Scientist: The target is a YolD-like family protein from Flavobacteriales: MKTTTLAGTPTLIQKEDIPNLRFPKEPLQRSKDEQSILRKTLRDSMVLGNIHHRKIRIVFQDEEGIKEVRTTIWAADDRFIVLKKGVSIPVDRVVEITF

The starting design is an antibody Fv: VH: EVQLVQSGAEVKKPGSSVKVSCKASGYTFTDSVIHWVRQAPGQGLEWIGEIIPEDDETKYNQKFKDRATLTVDKSTSTAYMELSSLRSEDTAVYYCAREPGWIERLAFDVWGQGTLVTVSS VL: DIQMTQSPSSVSASVGDRVTITCKASQSIMNLLAWYQQKPGKSPKLLIYKTPNLQSGVPSRFSDSGSGTDFTLTISSLQPEDFATYFCQQVFDLPYTFGGGTKVEIK

Modelled complex:
Amino acid sequence: MKTTTLAGTPTLIQKEDIPNLRFPKEPLQRSKDEQSILRKTLRDSMVLGNIHHRKIRIVFQDEEGIKEVRTTIWAADDRFIVLKKGVSIPVDRVVEITF
Amino acid sequence: EVQLVQSGAEVKKPGSSVKVSCKASGYTFTDSVIHWVRQAPGQGLEWIGEIIPEDDETKYNQKFKDRATLTVDKSTSTAYMELSSLRSEDTAVYYCAREPGWIERLAFDVWGQGTLVTVSS
Amino acid sequence: DIQMTQSPSSVSASVGDRVTITCKASQSIMNLLAWYQQKPGKSPKLLIYKTPNLQSGVPSRFSDSGSGTDFTLTISSLQPEDFATYFCQQVFDLPYTFGGGTKVEIK
Repeated sequence: MKTTTLAGTPTLIQKEDIPNLRFPKEPLQRSKDEQSILRKTLRDSMVLGNIHHRKIRIVFQDEEGIKEVRTTIWAADDRFIVLKKGVSIPVDRVVEITF
Repeated sequence: EVQLVQSGAEVKKPGSSVKVSCKASGYTFTDSVIHWVRQAPGQGLEWIGEIIPEDDETKYNQKFKDRATLTVDKSTSTAYMELSSLRSEDTAVYYCAREPGWIERLAFDVWGQGTLVTVSS
Repeated sequence: DIQMTQSPSSVSASVGDRVTITCKASQSIMNLLAWYQQKPGKSPKLLIYKTPNLQSGVPSRFSDSGSGTDFTLTISSLQPEDFATYFCQQVFDLPYTFGGGTKVEIK
């Protein structure tokens, strides 16, 4: 089953709480189109983040469920998104980036 | 109700400075961004700069970088814009404006009433 | 700096008319554009943010469309209270810049 649909309202957390989370090793399943959209969105978020230093909504899934954080993306590669203060989220566990 | 209330009109001589205040109410001051924009009489709008109250980060239009200073006082939820070395062409209405602090909402959704600054000899 | 060119500079129209205002950016700004309404002696009022999103409380007769460089604000049925000057603003890159304005006059 693909994880393109959020079940319920994501739990809002602070980026400082992310190091306490546990992430399954299994990637979230995404279609080819969803993967392409996520990659473009992540690239655009990095460009805009470097210009404006504004908050971006990132929805992700850890071991416990769906969470969201509202913060600035500092950097990203194929494996990790690095957030303000150096905290990171595995790209494989990202559900949605909204901007 | 979200409001930005600005200090009153100023008349200044060339070469002096002006400091305009902008008191915010009705929202959490540190969750948003304060922008400053001016409008010369009969003219369009010109962005001066912004300040993020959470961490005092500022960005300036390079045209004003050497003369404008943006600050905040978090304890009073008040933003300030100081413009130095005033010239007659600085005569304008100066606005503060709020932006929610999100890329999704990067627009000025609340504006102060404006402060007329007149620079004349 | 990204230049924002609005046209026309003014338009006269009757109540009920469809009014369109264009805004052209000197380079792509994605959809990071806002529209403001300003009445004489008043502060600007946000109408549309991040094209095509309508600001809360703004009548649905206001809309915009576009992406990249070319954007259009539409007032589908002009009302007497819509007499104002309209400004676009790009928020893609610093400094944020505004169009020169379009004055809408009701005949």

How does it sit?

Colleague: Structures and outcomes here are computed, not measured, and reflect how a prediction model scores each variant's interface. Numbering is sequential along each chain.

Heavy E50 and E99 form salt bridges with target R54, while light V91, F92 and Y96 hydrogen-bond to target H52. Heavy CDR-H3 pairs with the backbone of target strand residue K55, and light L32 rests against L48 on a target helix.

Scientist: What comes of light L32->V + F92->Y?

Colleague: The pair scores above the start and becomes the incumbent. The smaller valine in CDR-L1 and more polar tyrosine in CDR-L3 both still touch target L48, and the backbone bond to target H52 persists. Elsewhere, heavy W102 gains target I56 and heavy D55 loses its salt bridge to target K84. These contacts don't clearly explain the gain.

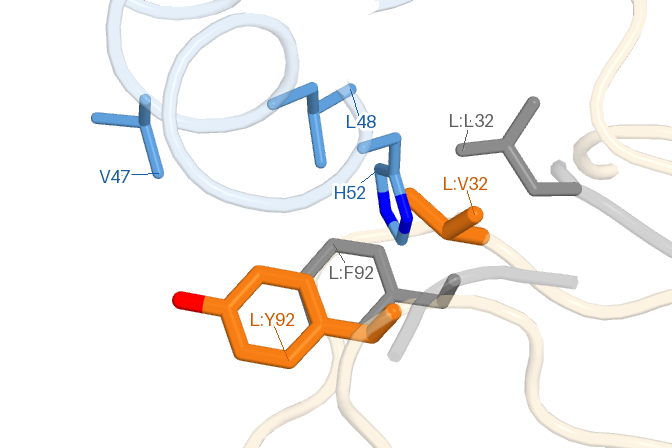
Light F92->Y + L32->V beside target V47, L48 and H52, with old side chains gray, new ones orange and target residues blue. The close-ups each come from a single predicted structure, whose polar contacts are dashed; the text goes by what most predictions agree on, which may be fewer bonds.

Scientist: And heavy G101->N + light M30->R?

Colleague: That scores far below the incumbent. The CDR-H3 glycine bonds to target K55 backbone to backbone, and the CDR-L1 methionine touches target D44. The variant cannot be placed reliably, so its contacts offer no explanation.

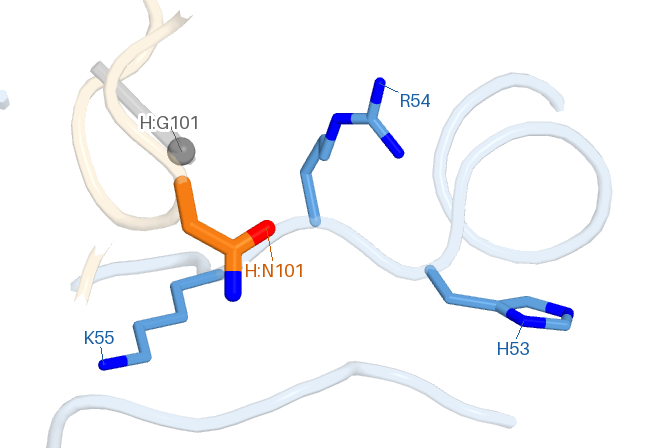
Heavy G101->N overlaid on the earlier pose, near target H53, R54 and K55.

Scientist: What about heavy G101->N + light V91->S?

Colleague: This scores above the incumbent, and both replacements carry forward. Asparagine keeps glycine's backbone bond, adds another hydrogen bond to the target K55 backbone and lies against target R54. Serine preserves the backbone bond to target H52, and light Y96 gains a bond to target R54. The richer polar network may help, though neither replacement is isolated.

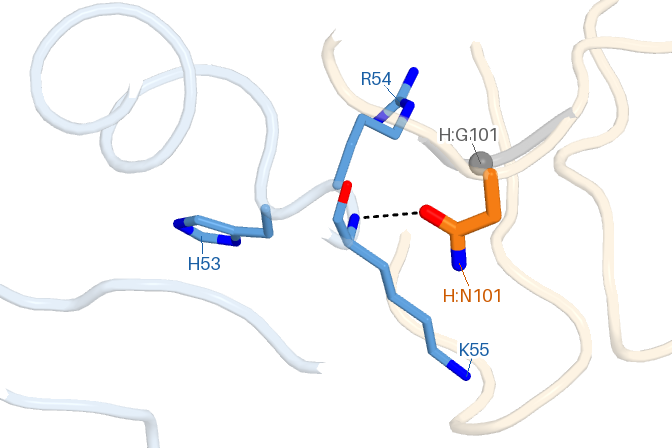
Heavy G101->N with target H53, R54 and K55.

Scientist: How does heavy E57->Q + light L94->Y fare?

Colleague: It scores far below the incumbent. In CDR-L3, leucine only grazes target I51, whereas tyrosine presses against it and hydrogen-bonds to target H52 and R54. But CDR-H2 lets go: glutamine loses glutamate's hold on target H53, heavy K59 leaves target H52, and heavy E54 loses a salt bridge to target K55. Those losses plausibly outweigh the gains.

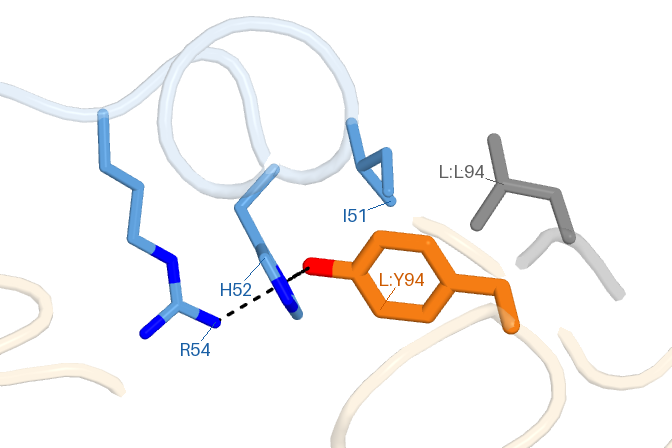
Light L94->Y with target I51, H52 and R54.

Scientist: What does heavy W102->L do?

Colleague: It scores above the incumbent and takes its place. The CDR-H3 tryptophan lies across target K55, I56, R57 and R70, while leucine merely brushes target R54 and K55. Heavy N101 loses its backbone pairing and heavy I103 leaves target F99, but light M30 and K50 gain contact with F99, and heavy E104 reaches target T98. Shedding bulk may let neighboring loops settle against the target's end.

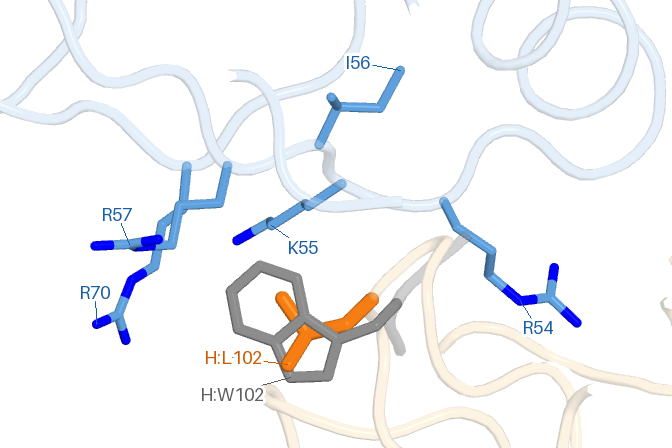
Heavy W102->L with target K55, I56, R57 and R70.

Scientist: And the round with heavy I103->L + light M30->R?

Colleague: It scores below the incumbent. Leucine retains isoleucine's contacts with target L48, R54 and I56 and adds target S45, G49, H52 and F99. Arginine trades methionine's packing against target D44 and F99 for a salt bridge to D44, while heavy N101 slips off target R54. Arginine has now appeared in two losing pairs, which makes it a suspect without isolating it.

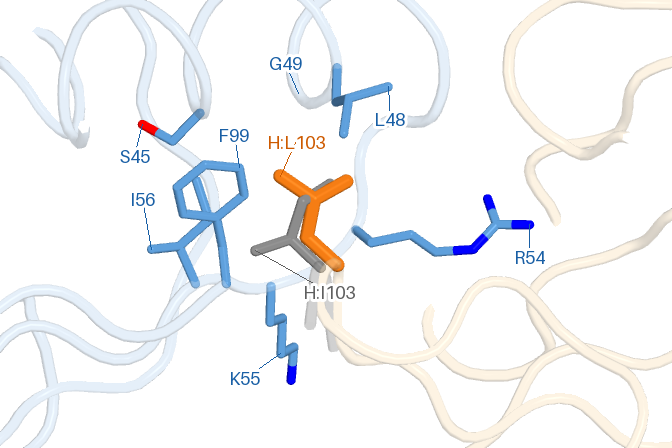
Heavy I103->L among target S45, L48, G49, I56 and F99.

Scientist: Where does heavy V33->K + L102->Q land?

Colleague: Far below the incumbent, with no dependable placement. The CDR-H1 valine sits against target R54, so lysine might bring two positive charges together. Making the lightly engaged leucine polar could also contribute.

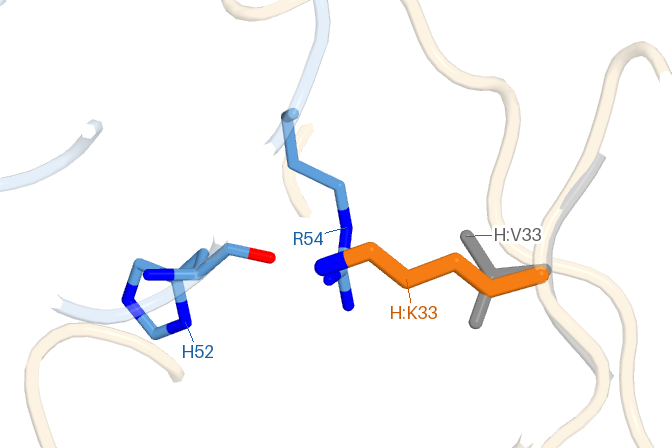
Heavy V33->K overlaid on the earlier pose, near target H52 and R54.

Scientist: What happens with heavy E50->Y?

Colleague: The variant scores below the incumbent. This CDR-H2 tyrosine touches and hydrogen-bonds to target R54, but glutamate's salt bridge is gone. It also bonds to the backbone of target H52, which heavy K59 releases. A neutral ring seems a poorer partner for arginine than a carboxylate here.

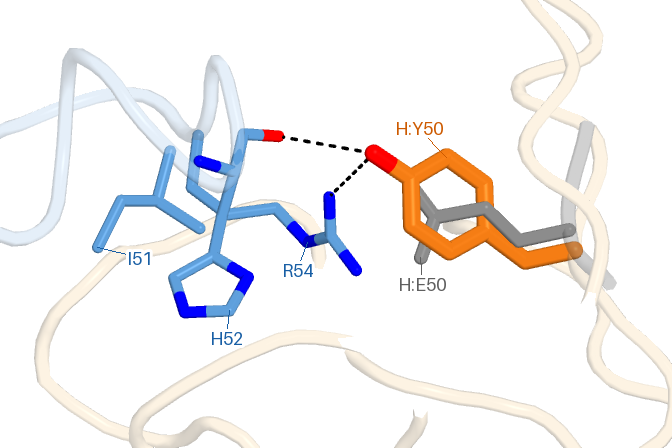
Heavy E50->Y with target I51, H52 and R54.

Scientist: How about heavy K59->S + N101->F?

Colleague: Together they score far below the incumbent, and the predicted arrangement is uncertain. Serine is probably too short to reach target H52 as lysine does, and phenylalanine cannot make asparagine's side-chain bond to the target K55 backbone. Either could be responsible.

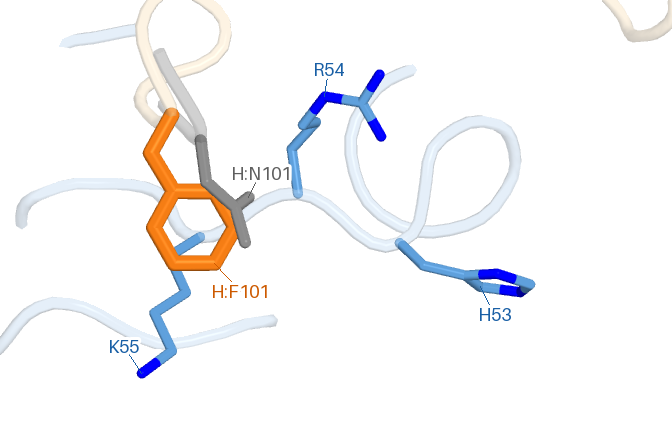
Heavy N101->F with target H53, R54 and K55.

Scientist: And light Y96->Q?

Colleague: It scores about level with the incumbent, which stays. The CDR-L3 tyrosine hydrogen-bonds to target H52 and R54, whereas glutamine hardly reaches H52. Light L94 meanwhile settles against target I51. Either that compensates, or tyrosine's bonds add little.

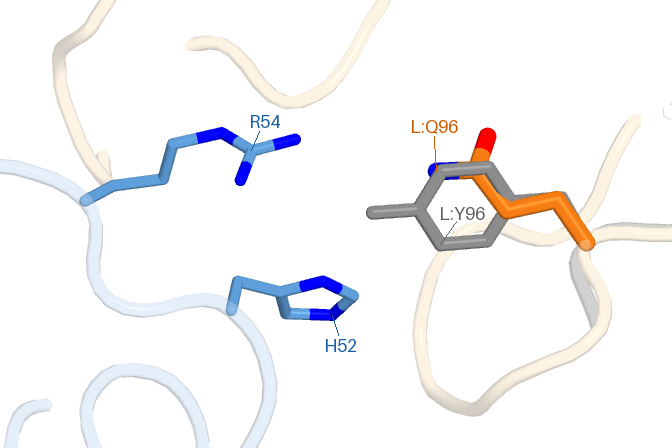
Light Y96->Q with target H52 and R54.

Scientist: What comes of heavy L106->I + light S91->T?

Colleague: That combination scores below the incumbent. Both positions keep their contacts with target H52, and the CDR-H3 isoleucine adds target R54. However, heavy K59 loses its packing against target H52, as does heavy N101 against R54. Both new side chains branch near the backbone, which may crowd this area.

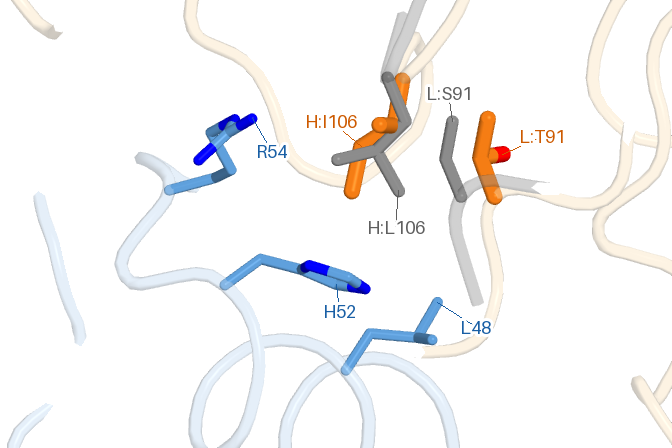
Heavy L106->I + light S91->T with target L48, H52 and R54.

Scientist: How does heavy V33->E + E57->L do?

Colleague: It scores far below the incumbent and yields no trustworthy pose. An acid near target R54 sounds complementary, but heavy E50 and E99 already pair with that arginine, so another might repel them. Leucine also cannot form glutamate's hydrogen bond to target H53. The effects cannot be separated.

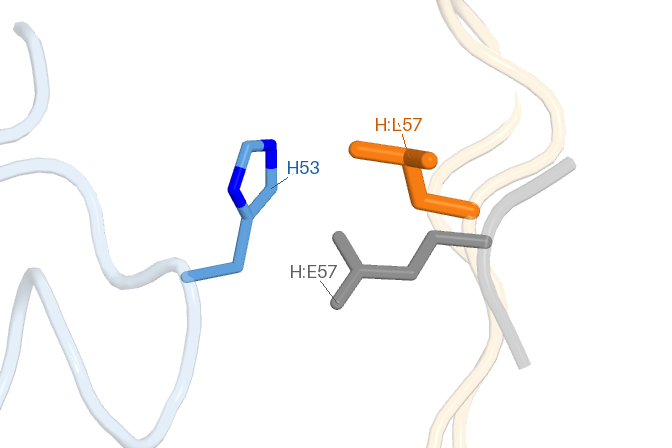
Heavy E57->L with target H53.

Scientist: What about heavy E54->R?

Colleague: On its own, it scores far below the incumbent. The CDR-H2 glutamate forms a salt bridge with target K55. Reversing the charge probably turns attraction into repulsion, though the variant's placement is too uncertain to show it.

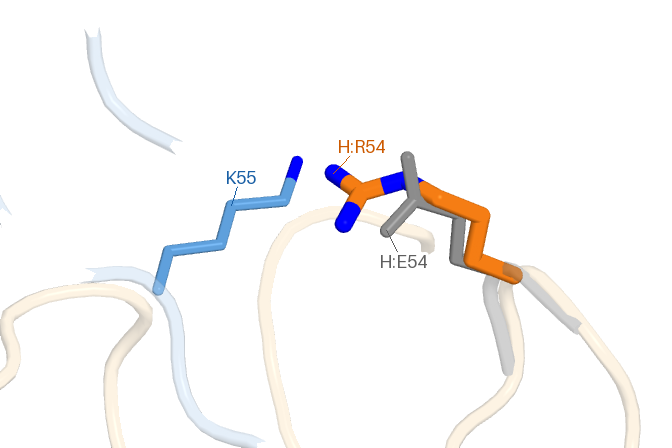
Heavy E54->R overlaid on the earlier pose, near target K55.

Scientist: And heavy I52->S?

Colleague: The two designs score about the same, so isoleucine stays. From CDR-H2 it only skims target H52, H53 and R54, and serine makes no lasting contact. Light Y96 loses its bond to target R54, again suggesting that bond is dispensable.

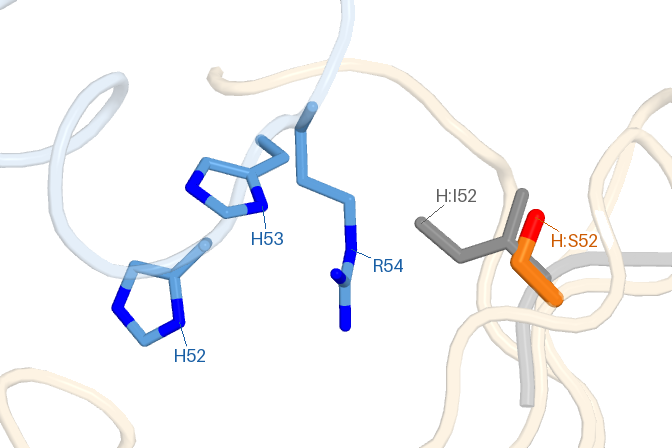
Heavy I52->S with target H52, H53 and R54.

Scientist: Where does heavy V33->I + light Y96->V come out?

Colleague: Below the incumbent. Isoleucine still touches target R54, but the light-chain valine gives up tyrosine's contacts. Heavy K59 shifts its hydrogen bond from the backbone of target H52 to that of I51. Since glutamine is tolerated at light 96, losing tyrosine alone seems an insufficient explanation. Valine's nonpolar shape or isoleucine's extra bulk may matter.

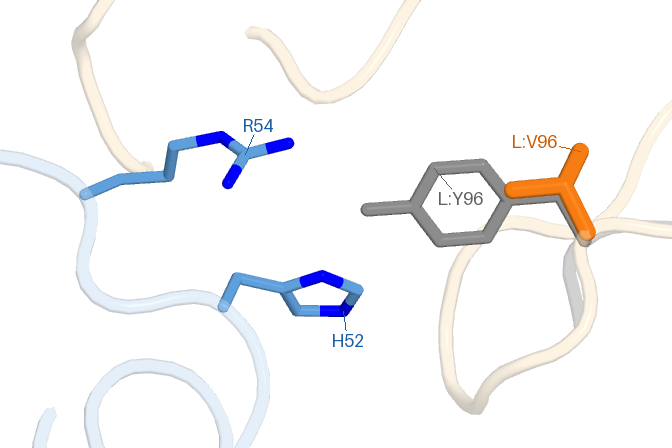
Light Y96->V with target H52 and R54.

Scientist: Which design is best overall?

Colleague: The one carrying heavy G101->N + W102->L and light L32->V + V91->S + F92->Y. It scores far above the start, with a confidently predicted interface.

Its sequence is: VH: EVQLVQSGAEVKKPGSSVKVSCKASGYTFTDSVIHWVRQAPGQGLEWIGEIIPEDDETKYNQKFKDRATLTVDKSTSTAYMELSSLRSEDTAVYYCAREPNLIERLAFDVWGQGTLVTVSS VL: DIQMTQSPSSVSASVGDRVTITCKASQSIMNVLAWYQQKPGKSPKLLIYKTPNLQSGVPSRFSDSGSGTDFTLTISSLQPEDFATYFCQQSYDLPYTFGGGTKVEIK

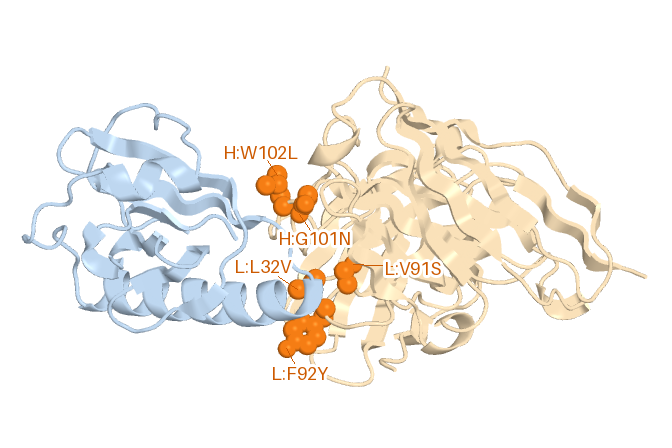
The final complex, with the target pale blue, the binder pale orange and side chains that differ from the start as orange spheres.

Scientist: What does this target want from a binder?

Colleague: The predictions favor acids facing its basic patch: heavy E50 and E99 at target R54, and heavy E54 at target K55. Single replacements support heavy E50 and E54 most directly. Evidence from pairs suggests keeping the hydrogen-bonding side chains of heavy E57, K59 and N101, which meet target H53, H52 and K55 respectively.

The favored design surrounds target H52 with heavy L106, a small light S91 and the backbone of light Y92. It covers target L48 with heavy I103 and light V32 and Y92, while light M30, light K50 and heavy E104 meet target F99. Heavy 102 does better with leucine than tryptophan, heavy 52 tolerates serine, and light 96 tolerates glutamine.

The predictions disfavor a positive charge at heavy 54 and tyrosine at heavy 50. Less certainly, they disfavor charge or extra bulk at heavy 33 and arginine at light 30. Added contacts alone do not promise stronger predicted binding, especially when the network around target H52 through K55 is disturbed.